The nanobody covers a mostly helical patch on thiamine-phosphate pyrophosphorylase from Bacillales, where exposed hydrophobic side chains lie among charged ones, with a short loop at one edge. All structures and outcomes here are model predictions, so experiments might show different effects on binding.

Target sequence: MFDKQQLKLYFICGTQDIPEVTTIQHVLKEALSAGITMFQFREKGATALRGNDKEKLAIELLELCRAYNVPFIVNDDIELARKIDADGVHVGQDDQSVNVFATQFQDKNYWFEHK

Starting nanobody: DVQLVESGGGLVNPGGSLRLSCAASGRPVSKYTMGWFRQAPGKEREFVVAIIRTGSIIDAVSLEGRFTISRDNAKNTVYLQINSLRPEDTAVYYCASWGRRSGGGFFLLFYEMYWGQGTLVTVSS

Predicted structure:
């Protein structure tokens, strides 16, 4: 069962949010070391990775999160989340608010919103 | 059942090198994430480095390139090469395994981390 305490320091990021002088891997490492409690991979926009490149990066970030016991959430891409065995998926029509969801593909999905 | 057995720890001088081994059984090291953690006296266990199922390497910040992971799929073993040893590297080093292959069927609410017994590395002051 997904624990609400894991929402204390929620970090959301994709490659579009990363300055050219660094990488998303480095940024996530710093965030994990600083004690974030959940990560959402939000890969959006015209320059977003797709297909195999997106999958390979997502797996790397997922396994890094798991080394710190931090849940890894995929934004919108349900097929990717299922394929890589992500800890959850976030889907919704949100504007500015952060929505947090945890998914179990064993027919148990739940929505979890936190501002 | 998954078992991980570390070896290669010992006493070393500052500036020296050590290679730790982790022999795995119950899962192929090529298909799962294999990694190393360490726990210094009085501190929490911390992540060091791992090789993930895609073959990519992930590591913790501030390791200064002194820690190198490799694997030998034929021996089902992973290694941690530690160079330029410092007294602050003194810790029990643990091998760990996590991750799942793609297409594993269903998601679990909690993933399992498998741990070895640990091997002590002591760097003399």
């Amino acid at each position: 069962m997904f624990d609400k305490q894991q929402l204390k320091l929620y970090f959301i990021c994709g490659t579009q949010d990363i300055p050219e002088v660094t990488t998303i891997q480095h940024v996530l490492k710093e965030a994990l070391s600083a004690g974030i409690t959940m990560f959402q991979f939000r890969e959006k926009g015209a320059t977003a990775l797709r297909g195999n490149d997106k999958e390979k990066l997502a797996i790397e970030l997922l396994e890094l999160c798991r080394a710190y016991n931090v849940p890894f959430i995929v934004n919108d891409d349900i097929e990717l989340a299922r394929k890589i065995d992500a800890d959850g998926v976030h889907v919704g029509q949100d504007d500015q608010s952060v929505n947090v969801f945890a998914t179990q593909f064993q027919d148990k999905n739940y929505w979890f919103e936190h501002k | 059942d998954v078992q991980l057995v570390e070896s290669g720890g010992g006493l070393v001088n500052p500036g020296g090198s050590l290679r730790l081994s982790c022999a795995a059984s119950g899962r192929p090291v090529s298909k799962y994430t294999m990694g190393w953690f360490r726990q210094a006296p009085g501190k929490e266990r911390e992540f060091v480095v791992a090789i993930i199922r895609t073959g990519s390497i992930i590591d913790a910040v501030s390791l200064e390139g002194r820690f190198t992971i490799s694997r030998d799929n034929a021996k089902n073993t992973v290694y941690l090469q530690i160079n330029s040893l410092r007294p602050e590297d003194t810790a029990v080093y643990y091998c760990a395994s996590w991750g799942r292959r793609s297409g594993g069927g269903f998601f679990l609410l909690f993933y399992e981390m498998y741990w070895g017994q640990g091997t002590l590395v002591t760097v003399s002051s």

Numbering runs sequentially along each chain, not by an antibody scheme. Initially, the binder's CDR2 lies against target Ile59, Glu60, Glu63 and Leu64, its framework covers target Ala67 and Tyr68, and its CDR3 reaches target Glu63, Arg66 and Asp85. Each candidate is built on the best design so far, called the baseline, and compared with it.

### Candidate 1: position 109

Asparagine goes in place of Leu109, a CDR3 residue with no stable target contact. The candidate ranks better and becomes the baseline. The binder shifts, but Asn109 finds no lasting partner either, so contacts don't explain the gain.

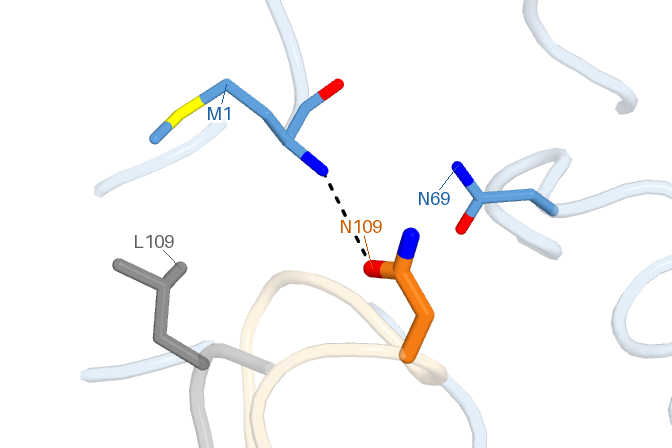
Asparagine in place of Leu109, overlaid near target Met1 and Asn69, with the old side chain gray, the new one orange and target residues blue. Dashes in these pictures mark polar contacts in a single prediction; only those that persist from model to model count as bonds in the text.

### Candidate 2: position 59

CDR2 gets tryptophan in place of Asp59, which forms a salt bridge with target Lys29. This ranks far worse, and Asp59 stays. No reliable pose emerges, though trading a charge pair for a bulky neutral ring is a plausible cause.

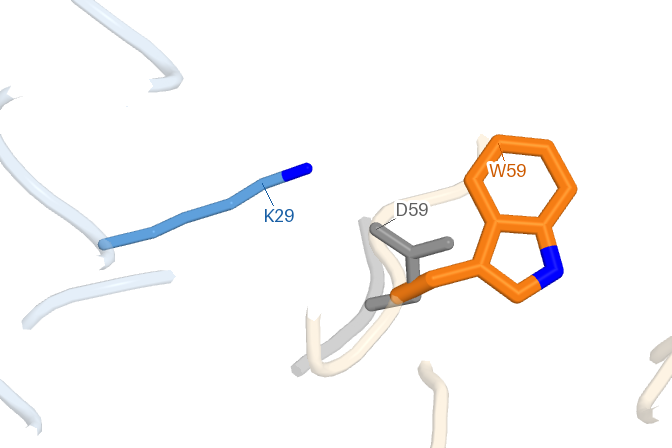
Tryptophan in place of Asp59, laid onto the earlier pose beside target Lys29.

### Candidate 3: positions 103 and 107

Two CDR3 mutations come together: serine in place of Gly103, which grazes target Asp85, and tyrosine in place of Phe107, which has no regular partner in the baseline. The pair ranks worse and is dropped. Ser103 holds no contact, Tyr107 brushes target Met1, and binder Phe110 now meets target Trp111. Neither mutation can be blamed individually.

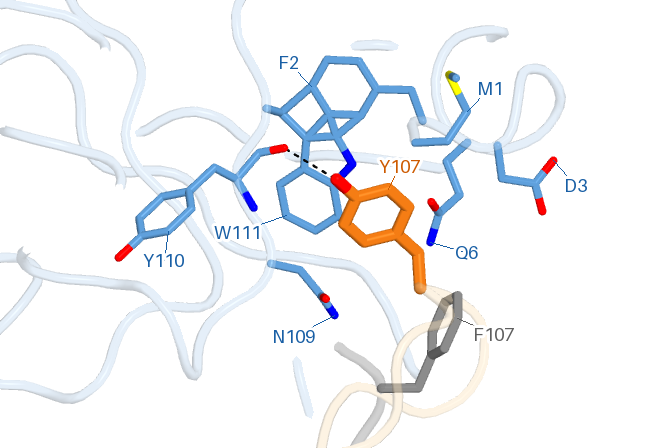
Tyrosine in place of Phe107, overlaid near target Met1, Phe2 and Trp111.

### Candidate 4: position 100

Leucine goes in place of Arg100 in CDR3, which lightly touches target Arg66, Lys83 and Asp85. The result ranks far worse, so arginine remains. Leu100 does rest against target Ile84 and Asp85, but a positive charge probably suits the acidic Asp85 better than a hydrocarbon does.

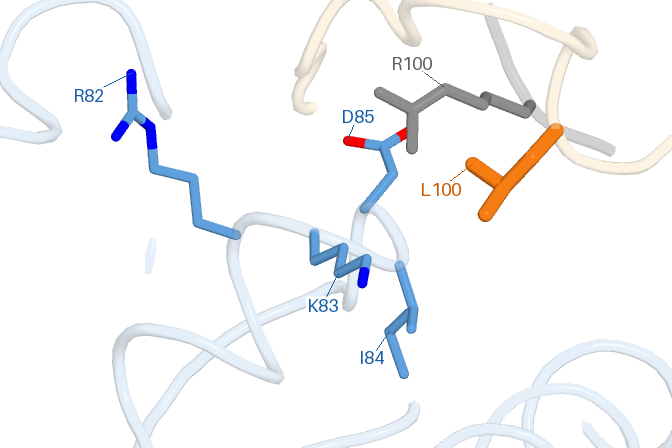
Leucine in place of Arg100, with target Arg82, Lys83, Ile84 and Asp85.

### Candidate 5: position 107

Here CDR3 carries valine in place of Phe107, which lacks a consistent target contact. It ranks far worse and is discarded. The pose moves, and Val107 is also unengaged. Valine branches next to the backbone, which may restrict the shapes the loop can take.

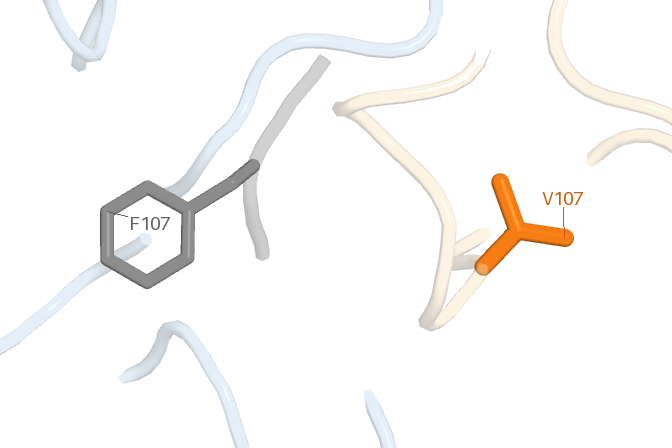
Valine in place of Phe107, overlaid, with no target residue close enough to draw.

### Candidate 6: position 106

The mutation is leucine in place of Phe106, a CDR3 residue lying against target Trp111. The ranking is essentially unchanged, and the baseline stands. In a shifted pose, Leu106 meets target Tyr110, so one hydrophobic contact may substitute for another.

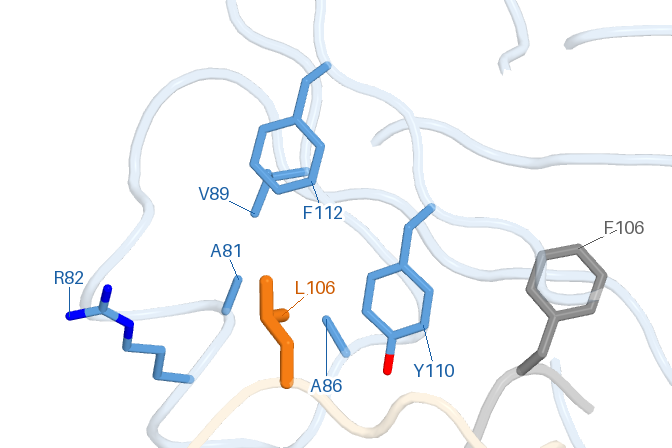
Leucine in place of Phe106, overlaid near target Val89, Tyr110 and Phe112.

### Candidate 7: position 106

With isoleucine in place of Phe106, the same contact with target Trp111 is at stake. This candidate ranks worse and is not kept. The binder moves, leaving Ile106 without a stable partner. Since its isomer leucine is tolerated, branching near the backbone is a likelier problem than size.

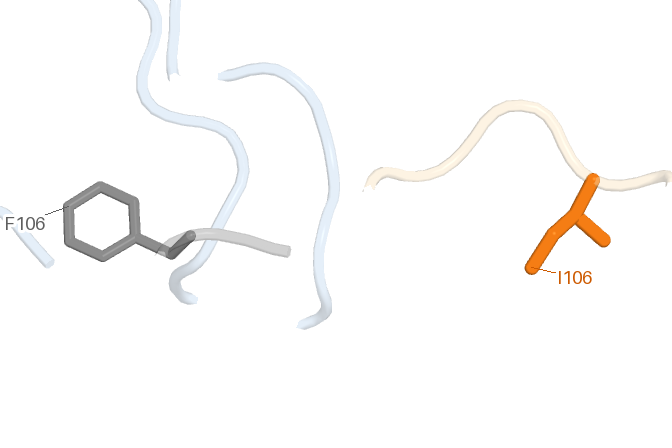
Isoleucine in place of Phe106, overlaid, with no target residue in drawing range.

### Candidate 8: position 107

Glycine in place of Phe107 removes a ring that has no lasting hold on the target. The design ranks better, and Gly107 is carried forward. The pose changes without giving glycine a contact. Extra backbone freedom may help CDR3 settle, which would fit the results with valine and tyrosine.

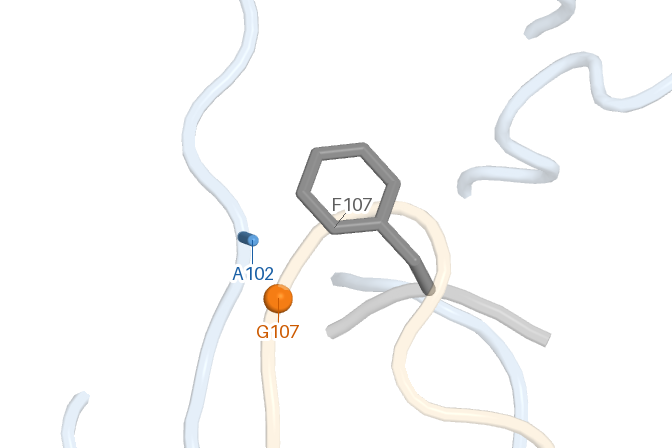
Glycine in place of Phe107, overlaid near target Ala102.

### Candidate 9: position 59

Asparagine goes in place of Asp59, the binder's salt-bridge partner for target Lys29. It ranks far worse, so aspartate is retained. The binder shifts and Asn59 only skims the lysine. Asparagine has nearly the same shape as aspartate, which points to the negative charge as the important feature, and tryptophan lacks that too.

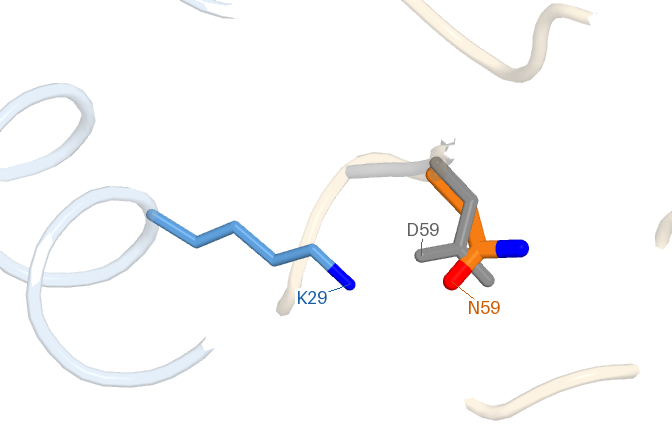
Asparagine in place of Asp59, beside target Lys29.

### Candidate 10: positions 53 and 106

CDR2 takes tyrosine in place of Arg53, which hydrogen-bonds to the backbone of target Ile84. CDR3 takes histidine in place of Phe106, which now rests on target Gln104. Together they rank better, and both enter the baseline.

In the adjusted pose, Tyr53 lies against target Ile59 and Glu63, His106 grazes target Arg82 and Asp85, and binder Ser56 gains a hydrogen bond to target Glu60. A closer fit of CDR2 along the helix could explain the gain, but neither mutation is tested alone.

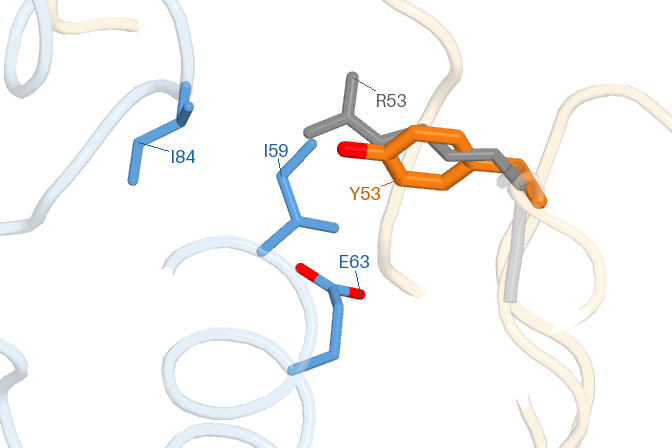
Tyrosine in place of Arg53, with target Ile59, Glu63 and Ile84.

### Candidate 11: positions 59 and 100

This combines glutamine in place of Asp59, still paired with target Lys29, and tyrosine in place of Arg100, now without a regular contact. The combination ranks far worse and is set aside. Its pose is too uncertain to interpret. Losing the salt bridge fits the earlier results, though Tyr100 may contribute.

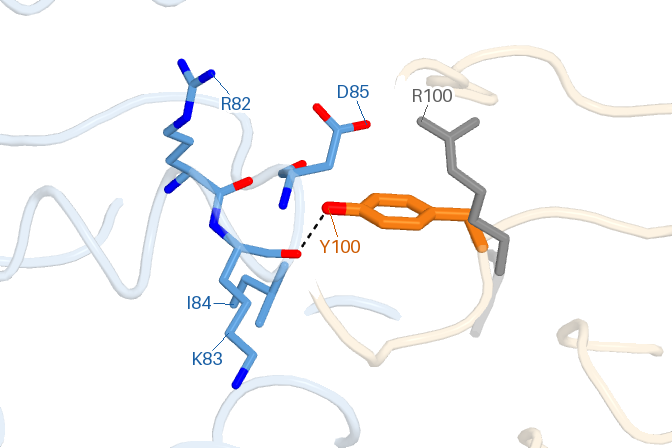
Tyrosine in place of Arg100, with target Arg82, Lys83, Ile84 and Asp85.

### Candidate 12: position 108

CDR3 receives phenylalanine in place of Leu108, which sits against target Ala86. It ranks about level with the baseline, which keeps leucine. Phe108 contacts target Val89 instead, apparently an even exchange of hydrophobic packing.

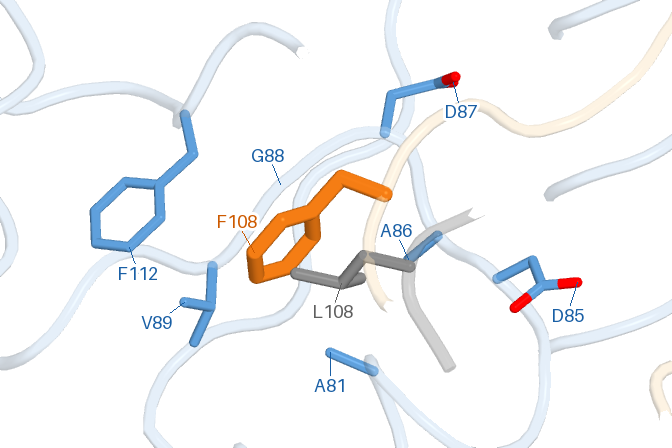
Phenylalanine in place of Leu108, near target Ala86 and Val89.

### Candidate 13: positions 99 and 111

Alanine goes in place of Gly99, whose backbone hydrogen-bonds to target Glu63, and proline in place of Tyr111, which leans on target Arg66. This CDR3 pair ranks worse, and neither is kept.

After a shift, Ala99 merely brushes target Arg66, while Pro111 still packs there. Binder Arg100 gains contacts with target Lys83, Ile84 and Asp85. The lost hydrogen bond or proline's rigidity may outweigh those additions.

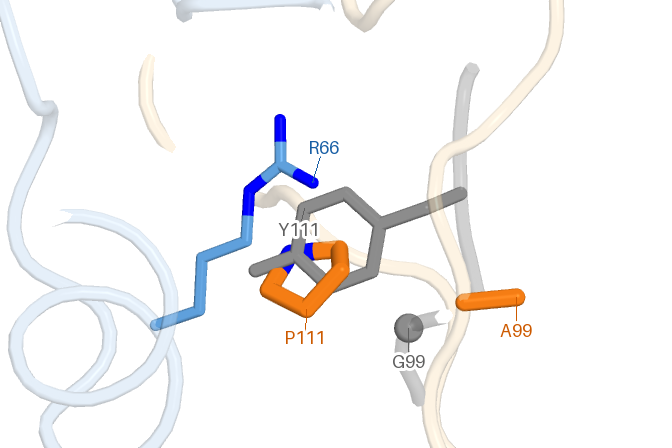
Proline in place of Tyr111 and alanine in place of Gly99, overlaid near target Arg66.

### Candidate 14: positions 53 and 99

The mutations are phenylalanine in place of Tyr53, which covers target Ile59 and Glu63, and lysine in place of Gly99, whose backbone bonds to that glutamate. The candidate ranks far worse, leaving the baseline as it is.

The pose moves: Phe53 retains only target Ile59, binder Thr54 loses its contact there, and Lys99 has no stable partner. Both candidates that replace Gly99 lose its hydrogen bond, hinting that a side chain fits poorly there, but each includes a second mutation.

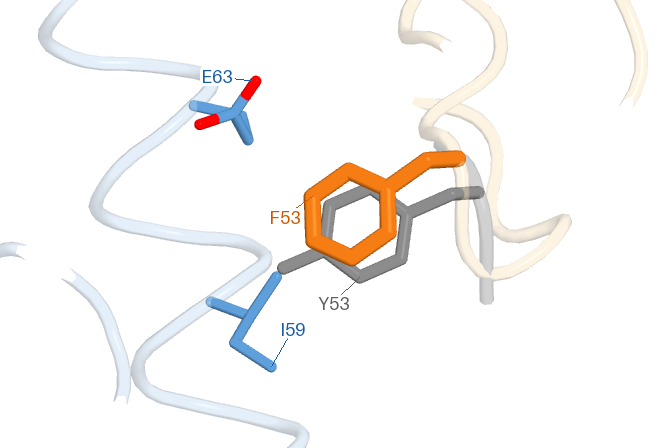
Phenylalanine in place of Tyr53, with target Ile59 and Glu63.

### Candidate 15: positions 109 and 110

Two CDR3 neighbors swap, giving phenylalanine in place of Asn109 and asparagine in place of Phe110. By now Asn109 meets target Asp85 through packing and a backbone hydrogen bond, while Phe110 has no consistent contact. The ranking hardly moves, and the swap is not adopted. Neither new residue engages the target in the shifted pose, suggesting that those Asp85 contacts are dispensable.

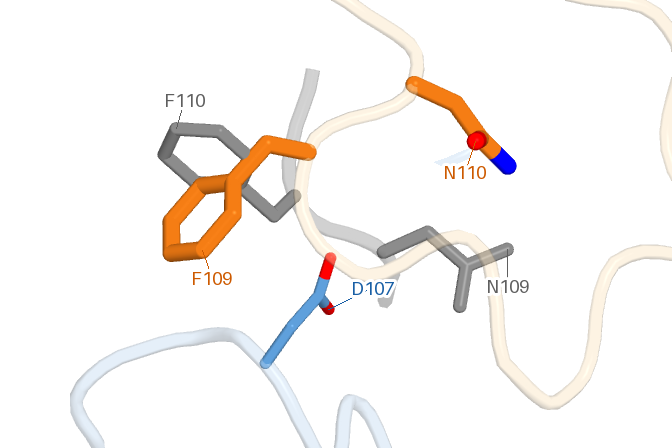
Phenylalanine in place of Asn109 and asparagine in place of Phe110, overlaid near target Asp107.

### Candidate 16: positions 107 and 110

CDR3 gets valine in place of Gly107, which skims target Arg82 and Asp85, and leucine in place of the unengaged Phe110. The design ranks worse and is dropped. Val107 finds no partner, although Leu110 meets target Asp85, binder Arg100 bonds to the backbone of target Lys83, and binder Tyr111 reaches target Lys108. Valine is the likelier cause given its earlier result, but it is not isolated here.

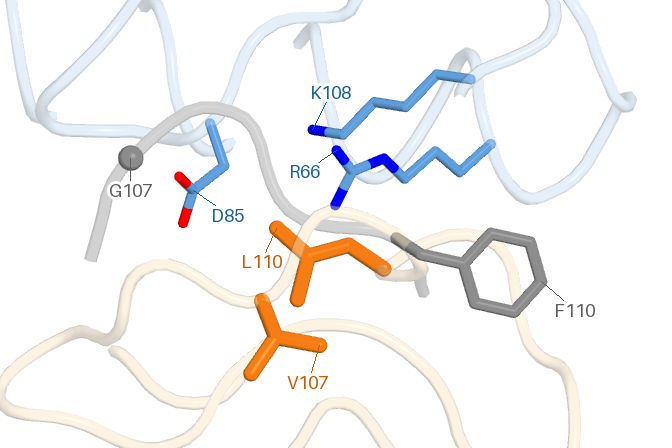
Leucine in place of Phe110 and valine in place of Gly107, overlaid near target Arg66, Asp85 and Lys108.

### The resulting design

Candidate 10 is the best overall, with a confidently predicted interface. It carries Tyr53, His106, Gly107 and Asn109, and ranks far better than the starting nanobody.

Final sequence: DVQLVESGGGLVNPGGSLRLSCAASGRPVSKYTMGWFRQAPGKEREFVVAIIYTGSIIDAVSLEGRFTISRDNAKNTVYLQINSLRPEDTAVYYCASWGRRSGGGHGLNFYEMYWGQGTLVTVSS

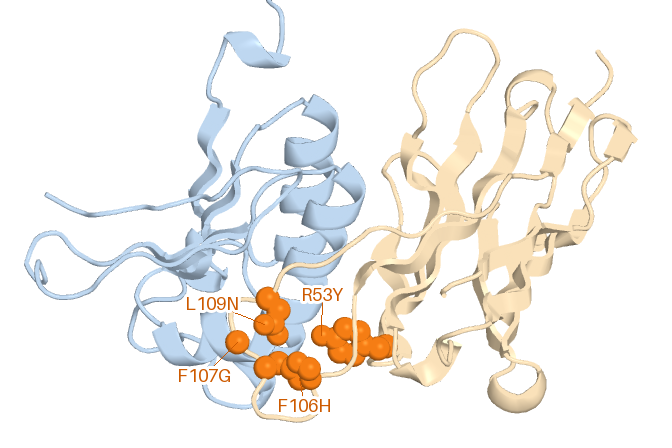
The whole final complex, with the target pale blue, the binder pale orange and side chains that differ from the start as orange spheres.

The predictions most clearly favor a negative charge at binder position 59, where aspartate faces target Lys29. They also favor a hydrophobic cover over the helix from target Ile59 to Tyr68, supplied by binder Phe37, Phe47, Ile52, Tyr53, Ile58 and Trp98. Within that patch, target Glu63 takes hydrogen bonds from binder Thr33, Trp98 and the Gly99 backbone. Most of these binder residues are never mutated, so their importance is inferred from modelled contacts.

In CDR3, the predictions favor glycine at 107, arginine over leucine at 100 and, less certainly, glycine at 99, while accepting leucine or phenylalanine at 108. They argue against neutralizing Asp59, putting isoleucine at 106 or valine at 107, and giving up contacts with target Glu63 for extra ones at the rim.